Changing a nanobody against the ribonuclease P protein of Vibrio vulnificus

Our target was the protein component of Vibrio vulnificus ribonuclease P, the enzyme that trims the 5′ ends of transfer RNA precursors. The site was a face of strands flanked by helices and loops, mixing hydrophobic and basic side chains. Nothing here was measured: the structures were predicted, and every binding outcome was inferred from them.

The target sequence: MNTYAFNRELRLLTPEHYQNVFQQAHRAGSPHFTIIARNNNLSHPRLGLAVPKKQIKTAVGRNRFKRLARESFRNTQHQLPNKDFVVIAKKSAQDLSNEELFKLFDKLWHRLSRPSRG

The starting nanobody: EVQLLESGGGEVQPGGSLRLSCAASGFTLSDSFMSWYRQAPGKQREWVSVIVDVDFILYAESVKGRFTISRDNAKNTLYLQMSSLRAEDTAVYYCVRYNIPPVDDPKKYSDYWGQGTLVTVKP

The two are predicted to dock like this:
Amino acid sequence: MNTYAFNRELRLLTPEHYQNVFQQAHRAGSPHFTIIARNNNLSHPRLGLAVPKKQIKTAVGRNRFKRLARESFRNTQHQLPNKDFVVIAKKSAQDLSNEELFKLFDKLWHRLSRPSRG
Amino acid sequence: EVQLLESGGGEVQPGGSLRLSCAASGFTLSDSFMSWYRQAPGKQREWVSVIVDVDFILYAESVKGRFTISRDNAKNTLYLQMSSLRAEDTAVYYCVRYNIPPVDDPKKYSDYWGQGTLVTVKP
Repeated sequence: MNTYAFNRELRLLTPEHYQNVFQQAHRAGSPHFTIIARNNNLSHPRLGLAVPKKQIKTAVGRNRFKRLARESFRNTQHQLPNKDFVVIAKKSAQDLSNEELFKLFDKLWHRLSRPSRG
Repeated sequence: EVQLLESGGGEVQPGGSLRLSCAASGFTLSDSFMSWYRQAPGKQREWVSVIVDVDFILYAESVKGRFTISRDNAKNTLYLQMSSLRAEDTAVYYCVRYNIPPVDDPKKYSDYWGQGTLVTVKP
């Protein structure tokens, strides 16, 4: 039975976790948010979130984006490669409905899951 | 055309300070993820710092507490304030704009790199 919980082990928790992703990241973006990723040496993916206050000024808006990102990751986790992912929000993410955000997340997860073709 | 032009390097004594500048043209710097990298002679390039926004800045452990990345949006310029410099900080320092490919583009694009500015910390 696959679990879809978002346990602590699936999270990027320390500045060092985030630093490792930025050093040599695979990247995919949209006008509304960006996902960067780096292979890890674990048996599962991990998620980190960056929702800058200058981009999304209200706590309610930041918490909504974080909740939707975690939900999308949680539901996709068994199709994702063993990478550390950082999701970085932009202001315009607030303008999207939940359905639009989930569709965009799915596109970006798929892009970052593909092997390099050269 | 995207251009990145570093300046502010030079020779400094241990414990000294320098401020590096990177003048950007051809794009709005505040819309990009910007980094500093460095390369000491005979070594591989080393990431130093990244700024995504004023609220999201990361540093390599080796420079944390000594270096500060910042930007001036009006001048379209990225900075690296370096203090408490050590001999191991001697390197060519590069300003880098990360390339973030659109979700529908399968190609991998190279990051944009400046030509670099040399920092020498005398022994």

Numbering ran sequentially along each chain, without an antibody scheme. At the start, the binder's CDR2 gathered around target F22, its framework met target Q19 and Q23, and its CDR3 ran along target R27 to G29 toward R111. Each design was made from, and compared with, the best so far, which we will call the template.

1. Changing P to W's smaller aromatic cousin, Y, at position 101 in CDR3 was predicted to weaken binding. The proline had rested against target R27 and shared a backbone hydrogen bond with G29. With tyrosine, the binder could not be placed reliably, so no contacts could explain the loss.

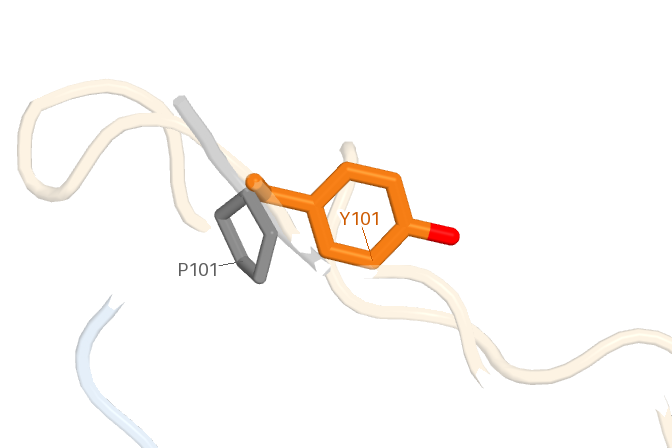
P to Y at position 101, with the old side chain gray and the new orange; target residues, otherwise blue, were too distant to draw. Throughout, dashed lines are the polar contacts of just the one model drawn; the text goes by what most predictions agree on, which may be fewer bonds.

2. Changing K to Q at position 108 in CDR3 gave a predicted gain and a new template. Neither side chain held a lasting target contact. Removing a positive charge near a basic protein may have helped, but the contacts themselves offered no explanation.

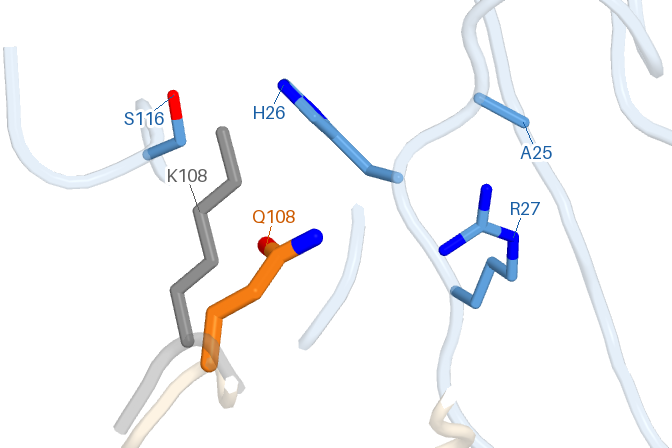
K to Q at position 108, with target A25, H26, R27 and S116.

3. Next came S to N at position 32 in CDR1, V to T at 52 in CDR2, and Q to G at 108. Together they were expected to enhance affinity greatly, and all were kept. Positions 32 and 108 stayed off the target, while threonine met target F22 as valine had. Elsewhere, binder W47 gained target F22 and binder V54 gained target K90, but no single change could be credited.

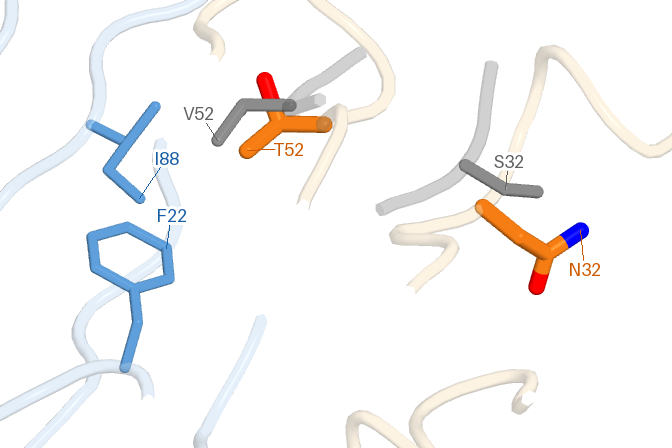
V to T at position 52 and S to N at 32, with target F22 and I88.

4. Changing V to E at position 103 in CDR3 left predicted binding about level, so the template stayed. The backbone hydrogen bond to target G29 survived, while packing moved from target K107 and L108 to S30, L104 and L108. Glutamate's methylene groups may have stood in for valine.

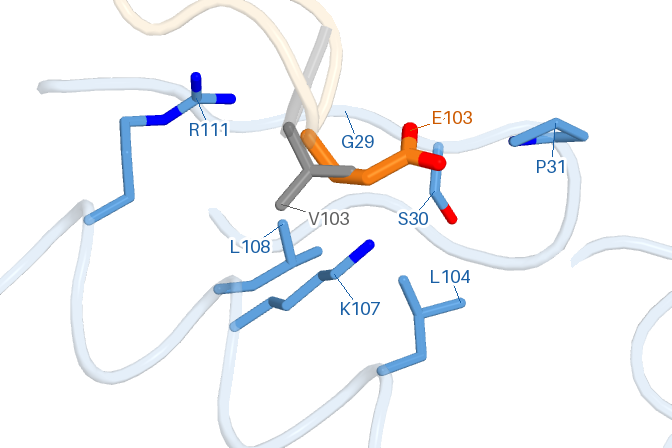
V to E at position 103, with target G29, S30, L104, K107 and L108.

5. Within CDR3, Y to L at position 98, P to Y at 101 and D to S at 105 gave a slight predicted gain, and this became the template. Leucine kept target R27 but gave up a hydrogen bond to the F22 backbone. Binder Y101 paired its backbone with target R27 as well as G29, and binder S105 retained a backbone bond to target R111. Tyrosine 101, unfavorable alone, apparently depended on its surroundings.

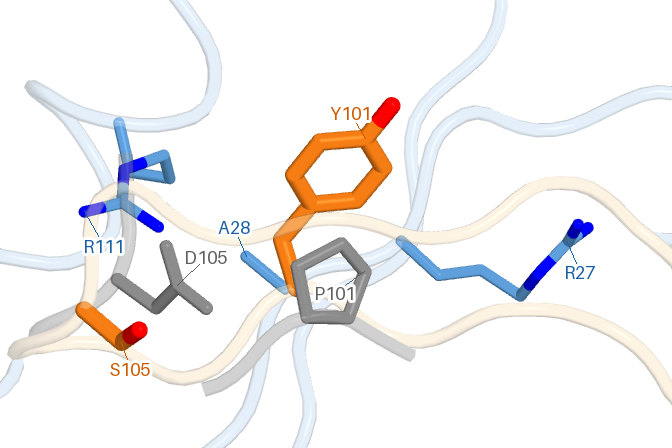
P to Y at position 101 and D to S at 105, with target R27, A28 and R111.

6. With F to H at position 33 in CDR1, the design was predicted to bind worse. Phenylalanine had pressed against target R27, T34 and I88, which histidine only grazed. A smaller, more polar ring probably covered this partly hydrophobic patch less well.

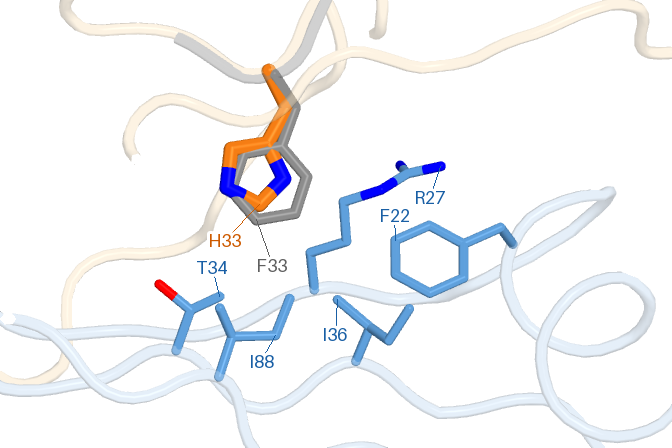
F to H at position 33, with target R27, T34 and I88.

7. Combining Y to P at position 101, V to E at 103 and S to D at 105 was roughly neutral by the score, and was not kept. Proline lost the backbone bond to target R27 but made one to R111, which position 105 released. Glutamate still bonded to target G29 through its backbone. These exchanges may have cancelled out.

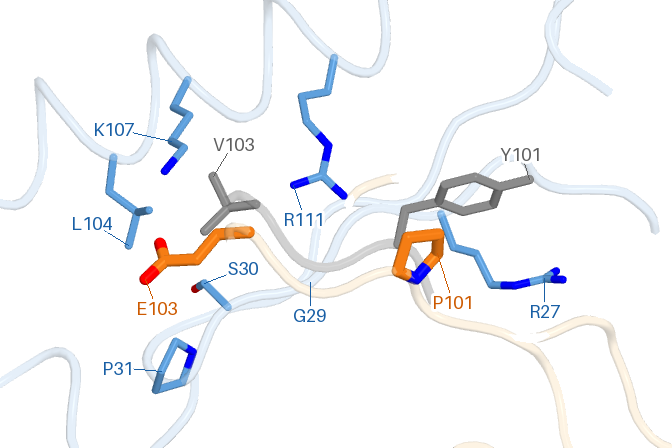
V to E at position 103 and Y to P at 101, with target R27, G29, K107 and R111.

8. Changing L to Y at position 98, V to A at 103 and S to D at 105 brought a large predicted loss. Tyrosine regained its bond to the target F22 backbone and position 105 still held target R111, but alanine lost valine's packing against target S30, L104, K107 and L108. Binder Y101 also sat with Y98 and D105 again, as in design 1, so that combination was another suspect.

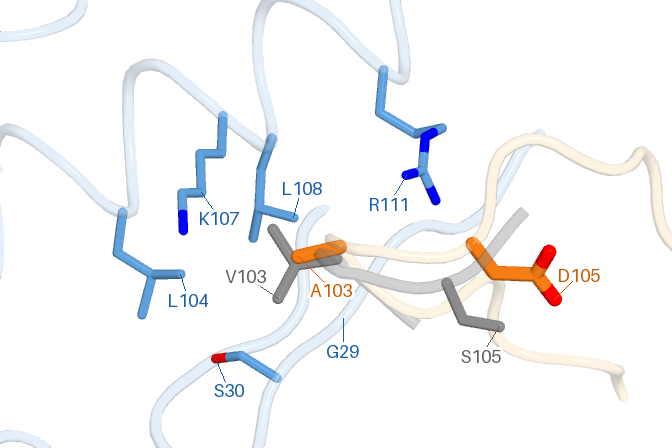
V to A at position 103 and S to D at 105, with target S30, L104, K107, L108 and R111.

9. Changing V to W at position 54 in CDR2 was expected to reduce affinity sharply. Valine had touched target Q55 and K90; tryptophan reached target F6, L10, Y18, A50, P52 and I88. But the binder shifted, and its framework Y37 lost the hydrogen bond to the target Q23 backbone. Accommodating the bulky ring seemingly cost the fit elsewhere.

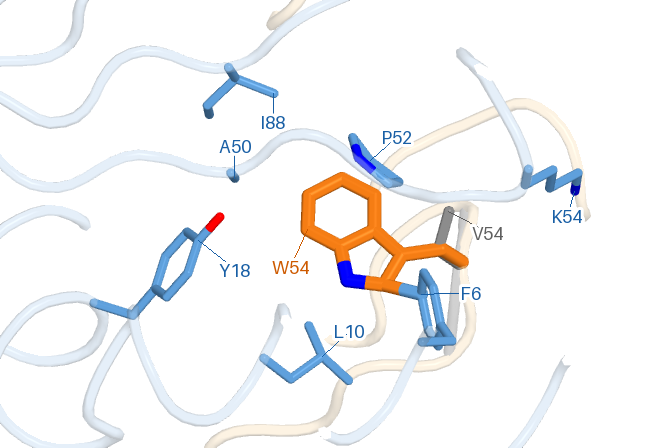
V to W at position 54, with target F6, L10, Y18, A50, P52 and I88.

10. On its own, V to A at position 103 left predicted affinity essentially unchanged, and valine stayed. Alanine touched target L108 and preserved the backbone bonds to G29 and R111. This suggested that the backbone mattered more than bulk here, and that alanine alone did not explain design 8.

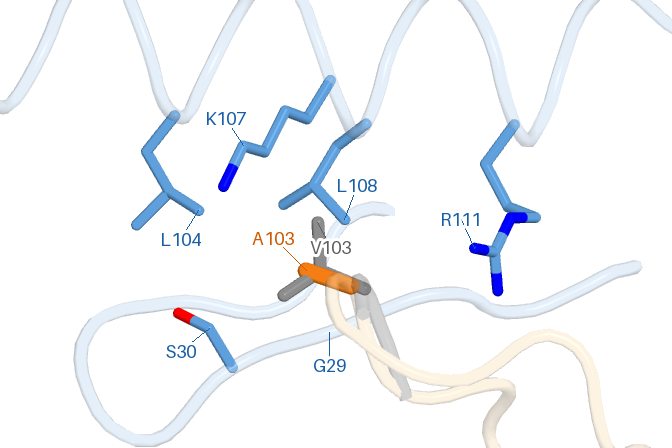
V to A at position 103, with target G29, L108 and R111.

11. Changing I to G at position 100 in CDR3 was inferior by the score. Isoleucine had lain across target R27, A28 and T34; glycine merely brushed A25 and R27, and the binder moved. Lost hydrophobic contact and a looser backbone could both have contributed.

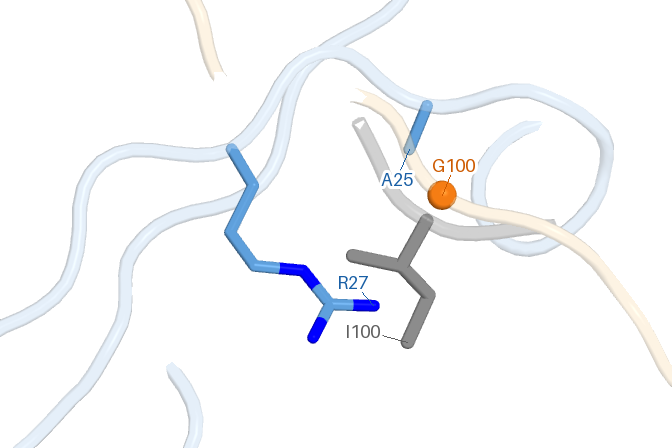
I to G at position 100, with target A25 and R27.

12. With L to Q at position 98, the design was predicted to bind about equally well, and the template stood. The binder repositioned, trading leucine's contact with target R27 for a hydrogen bond to target Q19. Binder S35 and Y37 bonded to that same residue, perhaps offsetting the losses.

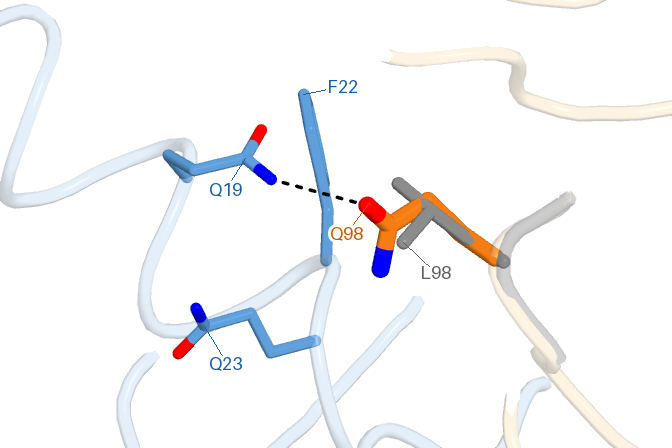
L to Q at position 98, with target Q19, F22 and Q23.

13. Changing F to I at position 56 in CDR2 was predicted to strengthen binding and was carried forward. Isoleucine kept target F22 and exchanged A50 for P52. Binder T52 now met target F22, and binder V54 met target P52. The smaller, branched side chain may have let the loop settle more closely.

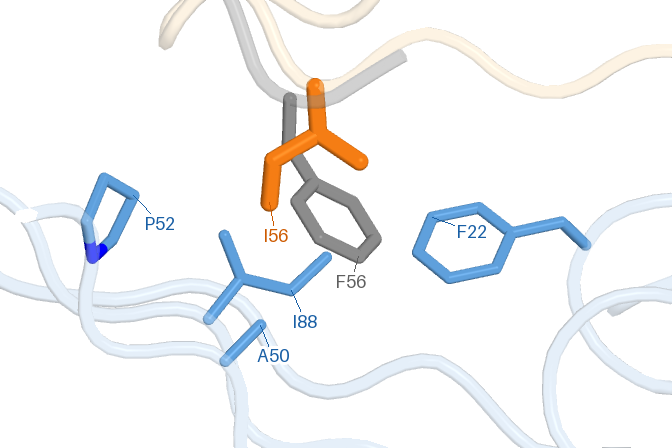
F to I at position 56, with target F22, A50 and P52.

14. Changing V to D at position 103 was predicted to weaken binding greatly. Valine's packing and its backbone bonds to target G29 and R111 disappeared, and aspartate engaged target R117 instead. Since glutamate had been tolerated, charge alone was an unlikely cause. Aspartate holds its carboxylate closer to the backbone, which may have disrupted the pairing.

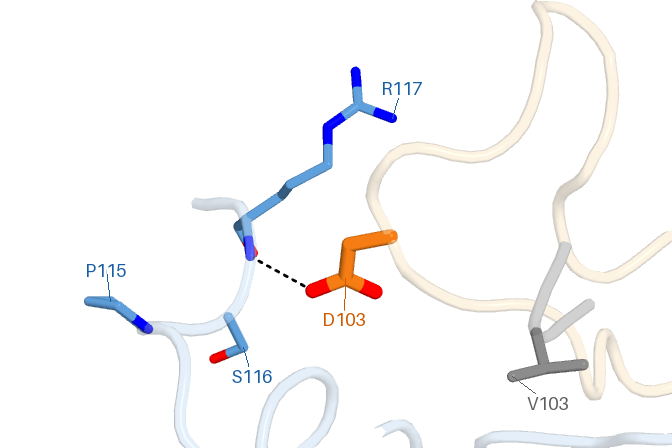
V to D at position 103, with target P115, S116 and R117.

15. Together, F to I at position 33, L to W at 98 and D to S at 104 in CDR3 were far inferior by the score. Isoleucine gave up target R27 and I88 and only skimmed I36. Tryptophan spread over target F22, A25 and R27, while serine lost a faint contact with K107. Losing the ring at 33 was a plausible cause, given design 6, but was not isolated.

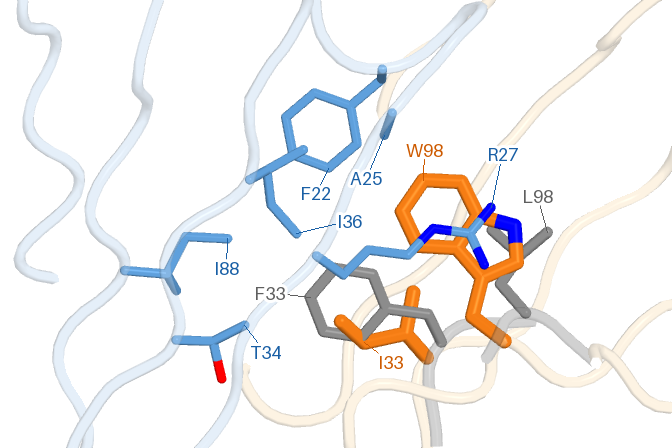
L to W at position 98 and F to I at 33, with target F22, A25, R27, I36 and I88.

The best overall was design 13, with a confidently modelled interface and far better predicted binding than the start. It carried N32, T52, I56, L98, Y101, S105 and G108.

Its sequence: EVQLLESGGGEVQPGGSLRLSCAASGFTLSDNFMSWYRQAPGKQREWVSVITDVDIILYAESVKGRFTISRDNAKNTLYLQMSSLRAEDTAVYYCVRLNIYPVDSPKGYSDYWGQGTLVTVKP

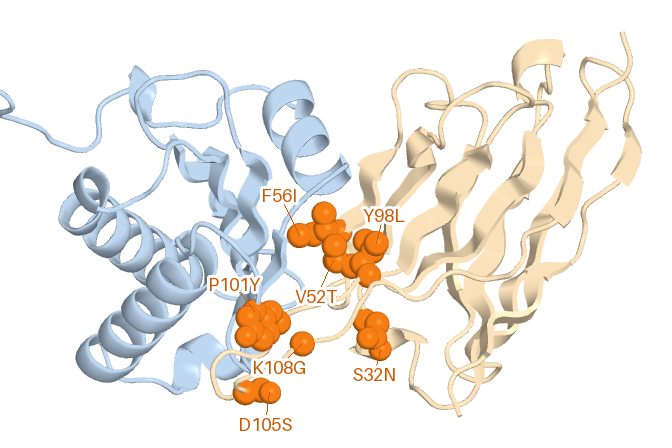
The final complex, with the target pale blue, the binder pale orange, and side chains differing from the start as orange spheres.

So what did this target want? Around target F22 and P52, the predictions favored modest, mostly hydrophobic side chains: binder V50, T52, V54, I56 and L58. Over the target's strands, they favored phenylalanine at binder position 33 and isoleucine at 100. Binder Y37 and W47 held target Q23, while binder D53 and D111 formed salt bridges with target K90 and R117's fellow arginine R27, though none of these four was varied.

The predictions also favored a CDR3 backbone hydrogen-bonded to target R27, G29 and R111, with valine, alanine or glutamate acceptable at binder position 103. They argued against aspartate there, histidine at 33, glycine at 100 and tryptophan at 54, whose broader contact came with a displaced binder.